The target is subunit IIB of a mannose/fructose/N-acetylgalactosamine transporter of the phosphotransferase system (PTS), from the Terrabacteria group. The site considered here spans helices, strands and loops, and mixes hydrophobic side chains with lysines and arginines.

Target sequence: MIVQVRLDERLIHGEVTTKWLSHLKATHIVVVNDAMANDKFQRNLLKMSVPTNYKCLILSVEKAIDILNDTRSEKLAIFVVVRNPQDLLTLVENVPSINEVNIANFGYLVKADVENKTMINRCLSLDEDDIRCIRLVQEKVPNNYHQVLSDTQKINIKI

The starting design is a helical minibinder of 93 residues: GTEKMEKVLKVTKKTAKAQGGEVKKLFEKLYPKLKKVYEKAKADGKDYAKHKQEFIDTFYDGIDEILEKHIFDIKNPDNFNELMAAMKEVAND

A model of the two together, with the target as the first chain:
Amino acid sequence: MIVQVRLDERLIHGEVTTKWLSHLKATHIVVVNDAMANDKFQRNLLKMSVPTNYKCLILSVEKAIDILNDTRSEKLAIFVVVRNPQDLLTLVENVPSINEVNIANFGYLVKADVENKTMINRCLSLDEDDIRCIRLVQEKVPNNYHQVLSDTQKINIKI
Amino acid sequence: GTEKMEKVLKVTKKTAKAQGGEVKKLFEKLYPKLKKVYEKAKADGKDYAKHKQEFIDTFYDGIDEILEKHIFDIKNPDNFNELMAAMKEVAND
Repeated sequence: MIVQVRLDERLIHGEVTTKWLSHLKATHIVVVNDAMANDKFQRNLLKMSVPTNYKCLILSVEKAIDILNDTRSEKLAIFVVVRNPQDLLTLVENVPSINEVNIANFGYLVKADVENKTMINRCLSLDEDDIRCIRLVQEKVPNNYHQVLSDTQKINIKI
Repeated sequence: GTEKMEKVLKVTKKTAKAQGGEVKKLFEKLYPKLKKVYEKAKADGKDYAKHKQEFIDTFYDGIDEILEKHIFDIKNPDNFNELMAAMKEVAND
């Protein structure tokens, strides 16, 4: 079962990710990013940052769709993390079992140099295409929210 | 040092015994690859960082194959967790 898909441009960042894994009672973390999946050195560094009691996969978008659509994945508690709104939309369009989306962080590391963005808050700075993708995600997944830390309130955002 | 690599070898062998089917075979395939790198690191005595990086890469290549192909067939999560903890000690050395 996919317990959450999180949009977070930092992918895995220290104690924040660890607290989310614990809060969600996840057994597996799946990081979905084509560039990271193809960079052996960076992929291994990222895996080493995950506590050892979680099984960590770093996959291309295509491979993640295959694994997440395998009916045997229903027996697992899978936390999915994606870097950008475009990959988030692709997962939501191709993985019908995604029932919960956390729109957490984007636009202050990736696309940091891009002008003419909408600053939603301190965690979300979105260009026009990011907004388009997130709106489509919100239409497909009614259980969506903005929650950076696992011990803070869910915020309903209308992108 | 190479003593942390030796711990990973012991736990890899133990983990293989706790698995079945294809997962067991893949761990049994991984063990001699890791042992070869360990023996090179022990014999060389120099350039530990290079041998450490080769050991890390060899380990995660094997683990990635197991997880990507057989994620649903992994038995006894405590043995797997012990293995990952042992490898983290090598990585942090």

All structures and outcomes here are computed, so the rankings reflect predicted interfaces and not measured affinities. Each step alters the running best, which is initially the starting design.

## Step 1

The binder receives Met84Phe in helix 4. The starting design has no reliable pose, so its residues have no assignable contacts. The variant ranks about level and is not kept. Phe84 rests against target Thr52, to no evident advantage.

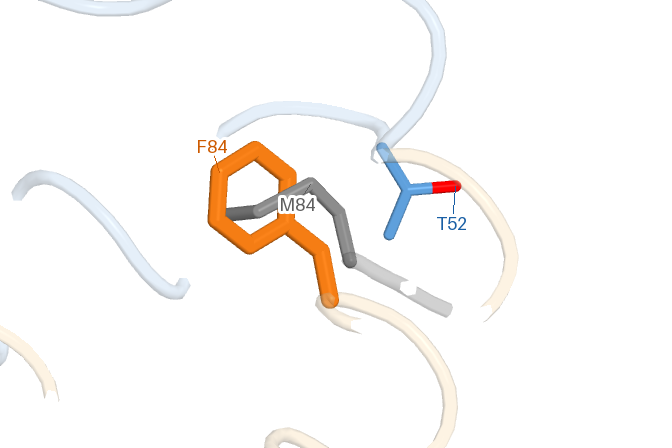
Met84Phe beside target Thr52, with the old side chain in gray, the new one in orange and the target in blue. Dashes in these pictures mark polar contacts in a single prediction; the discussion ignores those that don't recur across predictions.

## Step 2

Tyr60Ile, Asp64Ala and Leu67Gln in helix 3 accompany Phe80Lys in helix 4, all at positions without established partners. This combination scores below the running best. Its pose is also uncertain, so contacts cannot explain the decline.

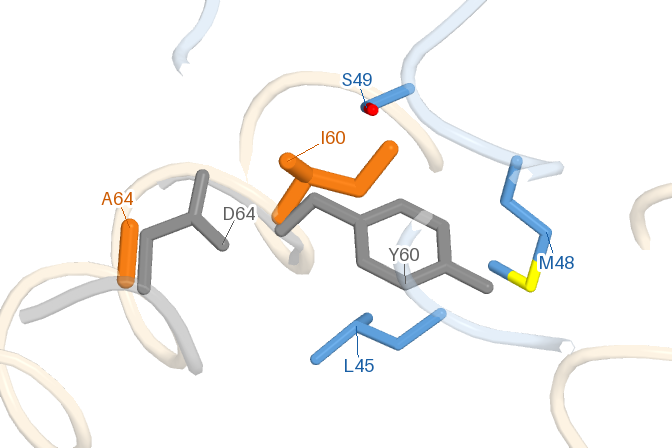
Tyr60Ile and Asp64Ala near target Leu45, Met48 and Ser49, with the old binder laid onto the new pose.

## Step 3

Asp61Ser and Glu68Leu remove two acidic side chains, neither with known contacts, from helix 3. The design ranks lower and remains unreliably placed. Losing negative charge may be unfavorable against so basic a site.

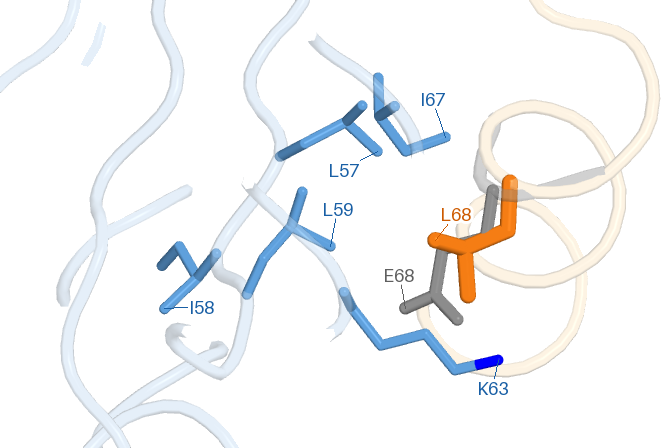
Glu68Leu with target Leu57, Ile58, Leu59, Lys63 and Ile67.

## Step 4

Phe72Glu exchanges an aromatic ring in helix 3, its partners undetermined, for a carboxylate. The result scores below the running best. No dependable pose emerges, leaving the loss of hydrophobic surface as only a possible cause.

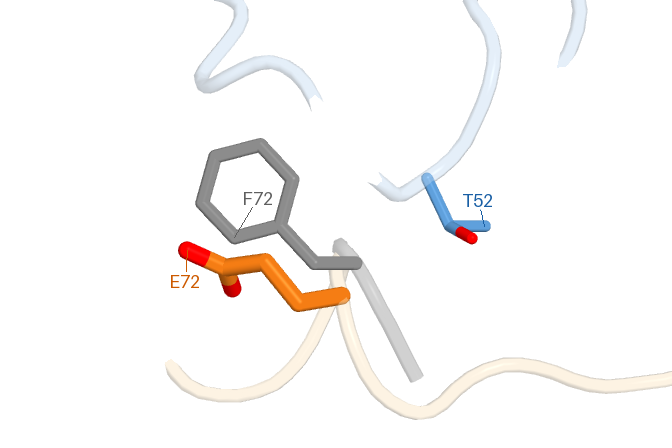
Phe72Glu and target Thr52, with the old binder superimposed on the new pose.

## Step 5

Ala91Gly removes a helix 4 methyl group with no assigned contact. The ranking is essentially unchanged, and alanine stays. Gly91 only grazes target Met48, probably too lightly to matter.

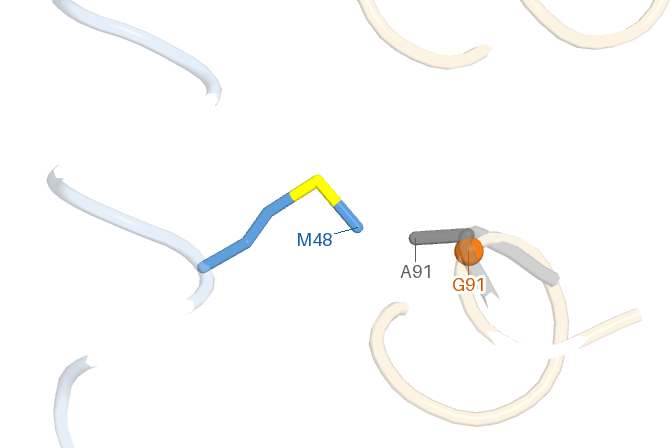
Ala91Gly near target Met48.

## Step 6

Tyr60Ala and Asp61Ser shorten neighboring helix 3 residues whose contacts are unresolved. The pair ranks lower. Without a trustworthy pose, it is unclear whether the missing ring, the missing charge or both are responsible.

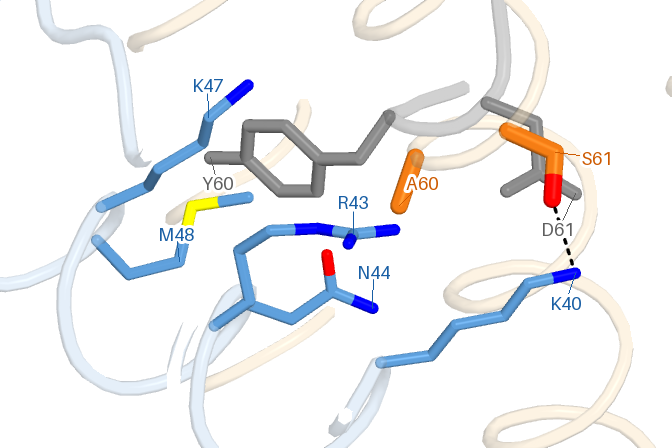
Tyr60Ala and Asp61Ser with target Lys40, Arg43, Asn44, Lys47 and Met48.

## Step 7

Glu28Lys reverses a charge in helix 2, at a position with no known partner. It scores on a par with the running best and is set aside. The binder's placement stays uncertain.

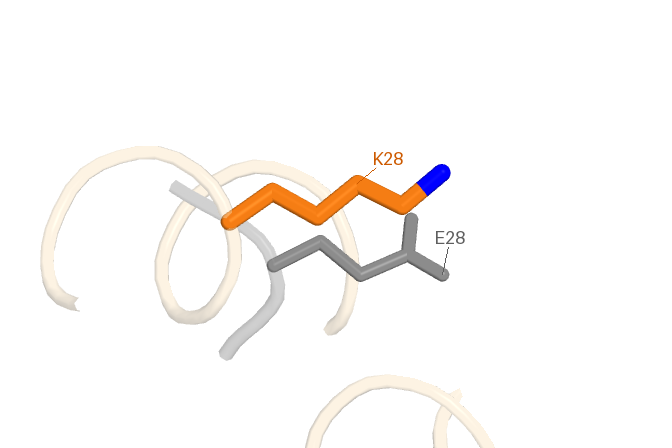
Glu28Lys, with no target residue close enough to draw.

## Step 8

Asn81Asp turns a helix 4 amide without defined contacts into an acid. The ranking hardly moves, so asparagine is retained. Asp81 brushes target Thr52 and Asn53, neither of which offers a complementary charge.

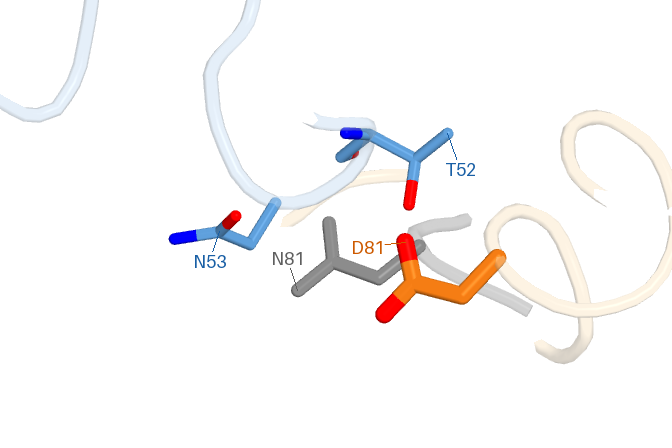
Asn81Asp beside target Thr52 and Asn53.

## Step 9

Asp57Gly and Tyr60His replace two helix 3 residues with no established contacts. The variant scores below the running best, still the starting design. It has no credible pose; glycine may weaken the helix, but its effect cannot be separated from that of histidine.

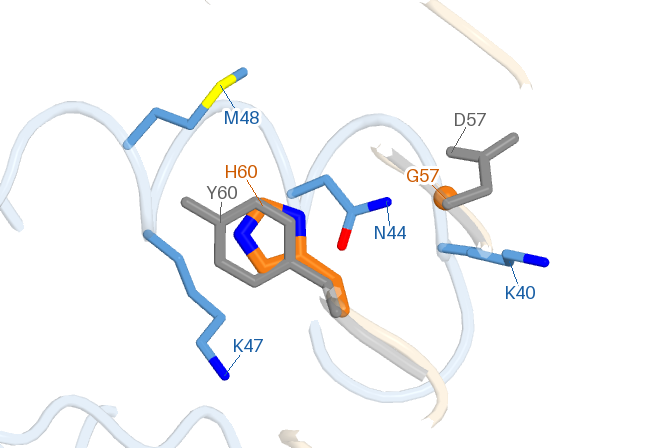
Tyr60His and Asp57Gly with target Lys40, Asn44, Lys47 and Met48.

## Step 10

Ile71Leu in helix 3 is paired with Met84Gln in helix 4, neither original residue having assignable partners. The design ranks far higher and becomes the running best.

Leu71 lies against target Leu57 and Leu76. Gln84 contacts target Thr52 and hydrogen-bonds to the backbone of Thr52 and Tyr54. Leucine's branching may fit the hydrophobic patch better, while glutamine's amide can satisfy backbone groups in a way that methionine and the phenylalanine of step 1 cannot. Either substitution, or both, could account for the gain.

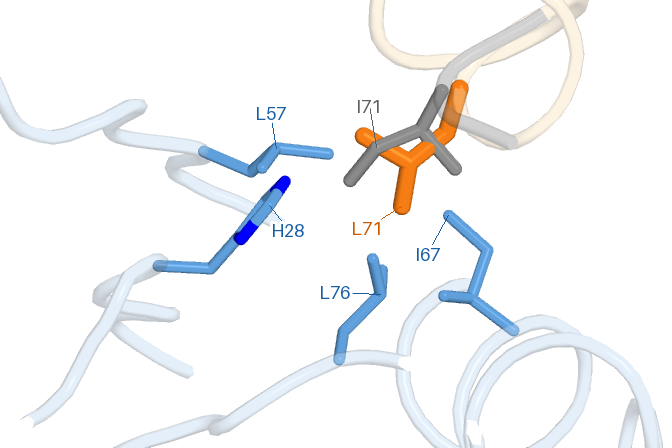
Ile71Leu among target His28, Leu57, Ile67 and Leu76.

## Step 11

Gln19Asn shortens a binder loop residue that has no persistent contact with the target. It scores above the running best and is carried forward. Asn19 has no steady partner either, so contacts do not explain the gain; an effect on the binder's own loop is possible.

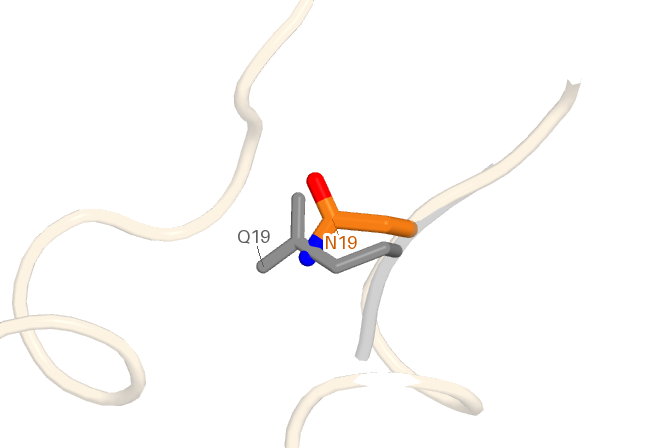
Gln19Asn, with no target residue within drawing distance.

## Step 12

Asp61Tyr replaces a salt-bridge partner of target Lys40, and Phe80Gln replaces a ring lying against target Lys55. The variant ranks far lower. The pose is no longer reliable, plausibly because the charge pair, the nonpolar packing along lysine, or both help position the binder.

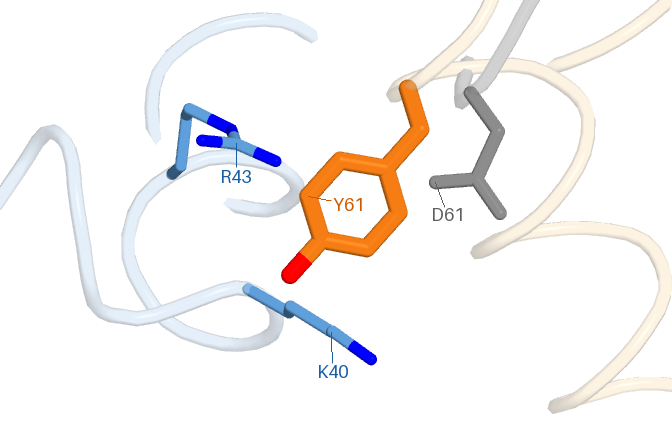
Asp61Tyr near target Lys40 and Arg43.

## Step 13

Tyr60Glu and Phe72Leu alter two aromatic residues in helix 3. Tyr60 sits against target Asn44, Lys47 and Met48, and Phe72 against target Asp70, Arg72, Ser73 and Leu76. Together the substitutions score far below the running best, and the placement becomes uncertain. Broad rings may cover these surfaces better than the replacements do, although neither change is tested alone.

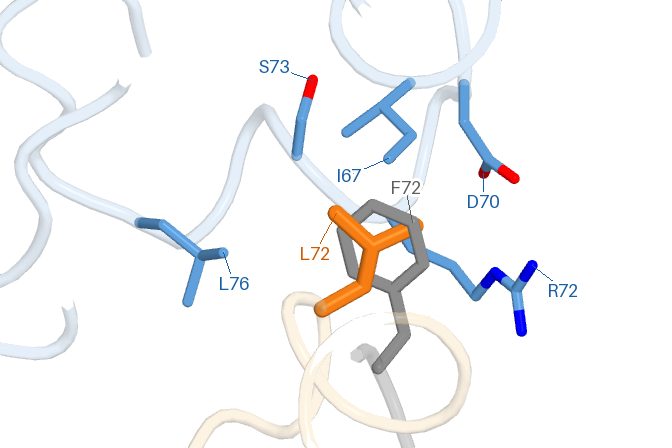
Phe72Leu with target Ile67, Asp70, Arg72, Ser73 and Leu76.

## Step 14

Asp57Leu and Pro77Val change residues that lightly touch target Asn44 and Lys55, respectively. A far lower ranking follows, with no dependable pose. Such slight contacts explain little; lost polarity at position 57 or altered backbone preferences at the start of helix 4 might contribute.

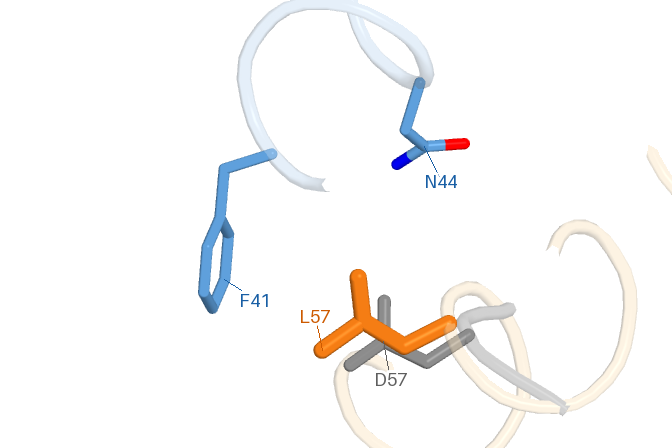
Asp57Leu near target Phe41 and Asn44.

## Step 15

Glu3Ala trims a helix 1 residue with no lasting target contact. The design scores about the same and is not adopted. Ala3 likewise has no steady partner, consistent with a position outside the interface.

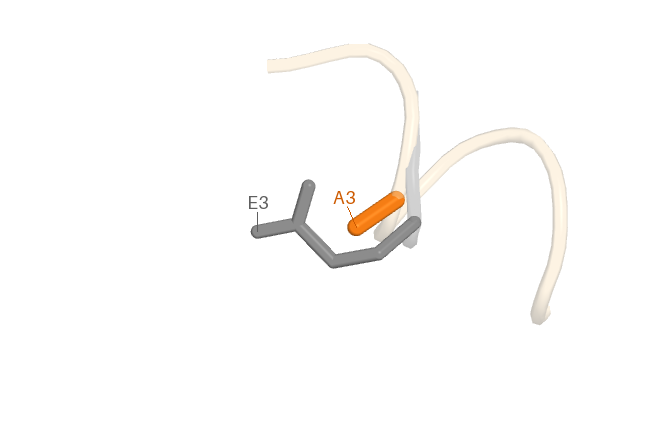
Glu3Ala, with no target residue near enough to show.

## Step 16

Lys4Asn, Ile74Leu, Asn76Gly and Pro77Glu are made together. Binder Lys4 and Asn76 have no stable target contacts, while Ile74 rests on target Lys55 and Pro77 skims it. The variant ranks higher and takes over as the running best.

Leu74 and Glu77 keep the contacts of their predecessors, and Asn4 and Gly76 gain none. Elsewhere, binder Glu68 acquires a salt bridge with target Arg43, and binder Asn81 loses its packing against target Asn53. The altered loop may let helices 3 and 4 settle differently, but no single substitution can be credited.

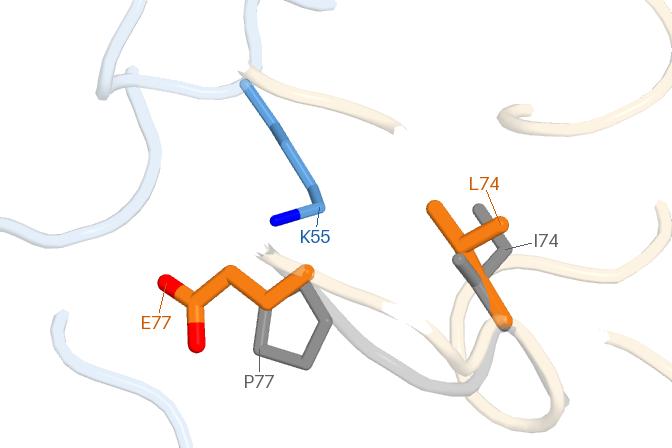
Ile74Leu and Pro77Glu beside target Lys55.

## Step 17

Leu71Trp enlarges the residue facing target Leu57 and Leu76, and Leu74Asn puts a polar group where leucine meets target Lys55. This design scores far below the running best.

Trp71 contacts target His28, Val30, Lys55, Cys56, Leu57 and Ile67, with a backbone hydrogen bond to His28, but leaves Leu76. Asn74 scarcely reaches Lys55. Binder Asp57, Leu67 and Glu68 gain packing against target Lys40, Lys55 and Leu57, respectively. However, Glu68 loses its salt bridge with target Arg43, its packing against Leu59 and its backbone hydrogen bond to Lys63. The bulky indole may displace helix 3, trading useful contacts for poorer ones, though Asn74 may also be responsible.

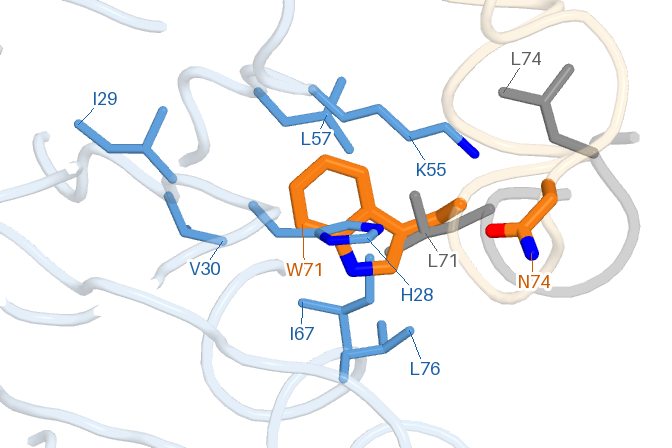
Leu71Trp and Leu74Asn with target residues including His28, Val30, Lys55, Leu57 and Ile67.

## Step 18

Asp64Asn, Glu68Gly, Leu71Met and Leu74Lys are combined. Asp64 forms salt bridges with target Arg43 and Lys47, and Glu68 engages target Arg43, Leu59 and Lys63. Leu71 meets target Leu57 and Leu76, and Leu74 meets target Lys55. The variant ranks far lower and cannot be placed reliably. Removing two acids and adding a lysine probably spoils the charge match with this basic surface, though the individual effects are unresolved.

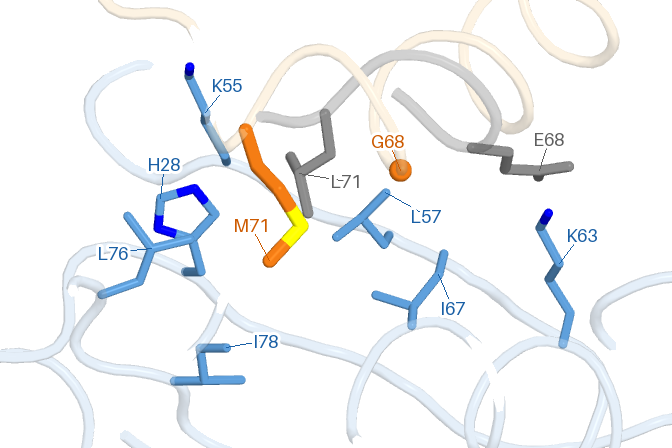
Leu71Met and Glu68Gly with target residues including His28, Leu57, Lys63, Ile67 and Leu76.

## The final design and its interface

The overall best is the design from step 16: GTENMEKVLKVTKKTAKANGGEVKKLFEKLYPKLKKVYEKAKADGKDYAKHKQEFIDTFYDGIDEILEKHLFDLKGEDNFNELQAAMKEVAND

It carries Lys4Asn, Gln19Asn, Ile71Leu, Ile74Leu, Asn76Gly, Pro77Glu and Met84Gln. It ranks far higher than the start, and its interface is predicted with confidence.

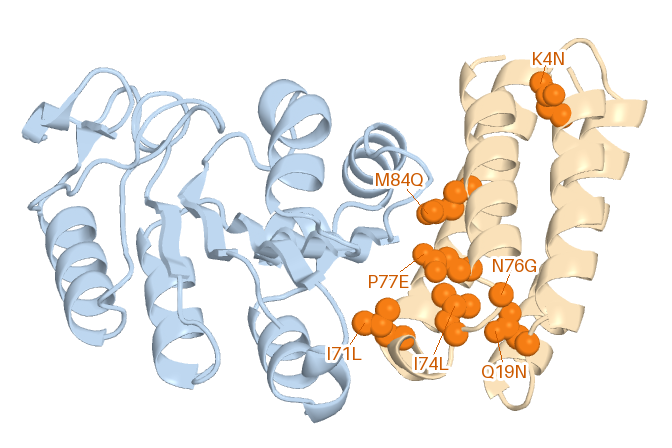
The final complex, with the target in pale blue, the binder in pale orange and side chains that differ from the start as orange spheres.

The predictions favor a binder whose helix 3 combines acidic and hydrophobic side chains. Binder Asp61 pairs with target Lys40, Asp64 with Arg43 and Lys47, and Glu68 with Arg43, while Asp57 hydrogen-bonds to Asn44. Aromatic rings at binder positions 60 and 72 cover the surfaces around target Met48 and Leu76. Leucines at 67 and 71 meet target Leu57.

Beyond that helix, the favored design sets nonpolar Leu74 and Phe80 against target Lys55, and offers the Gln84 amide to the backbone of target Thr52 and Tyr54. Most of these preferences rest on modelled contacts and combined substitutions, so individual contributions remain inferences. Within that limit, the predictions argue against removing the interface acids of helix 3, replacing the aromatic residues at 60, 72 and 80, or combining a bulky residue at 71 with a polar one at 74.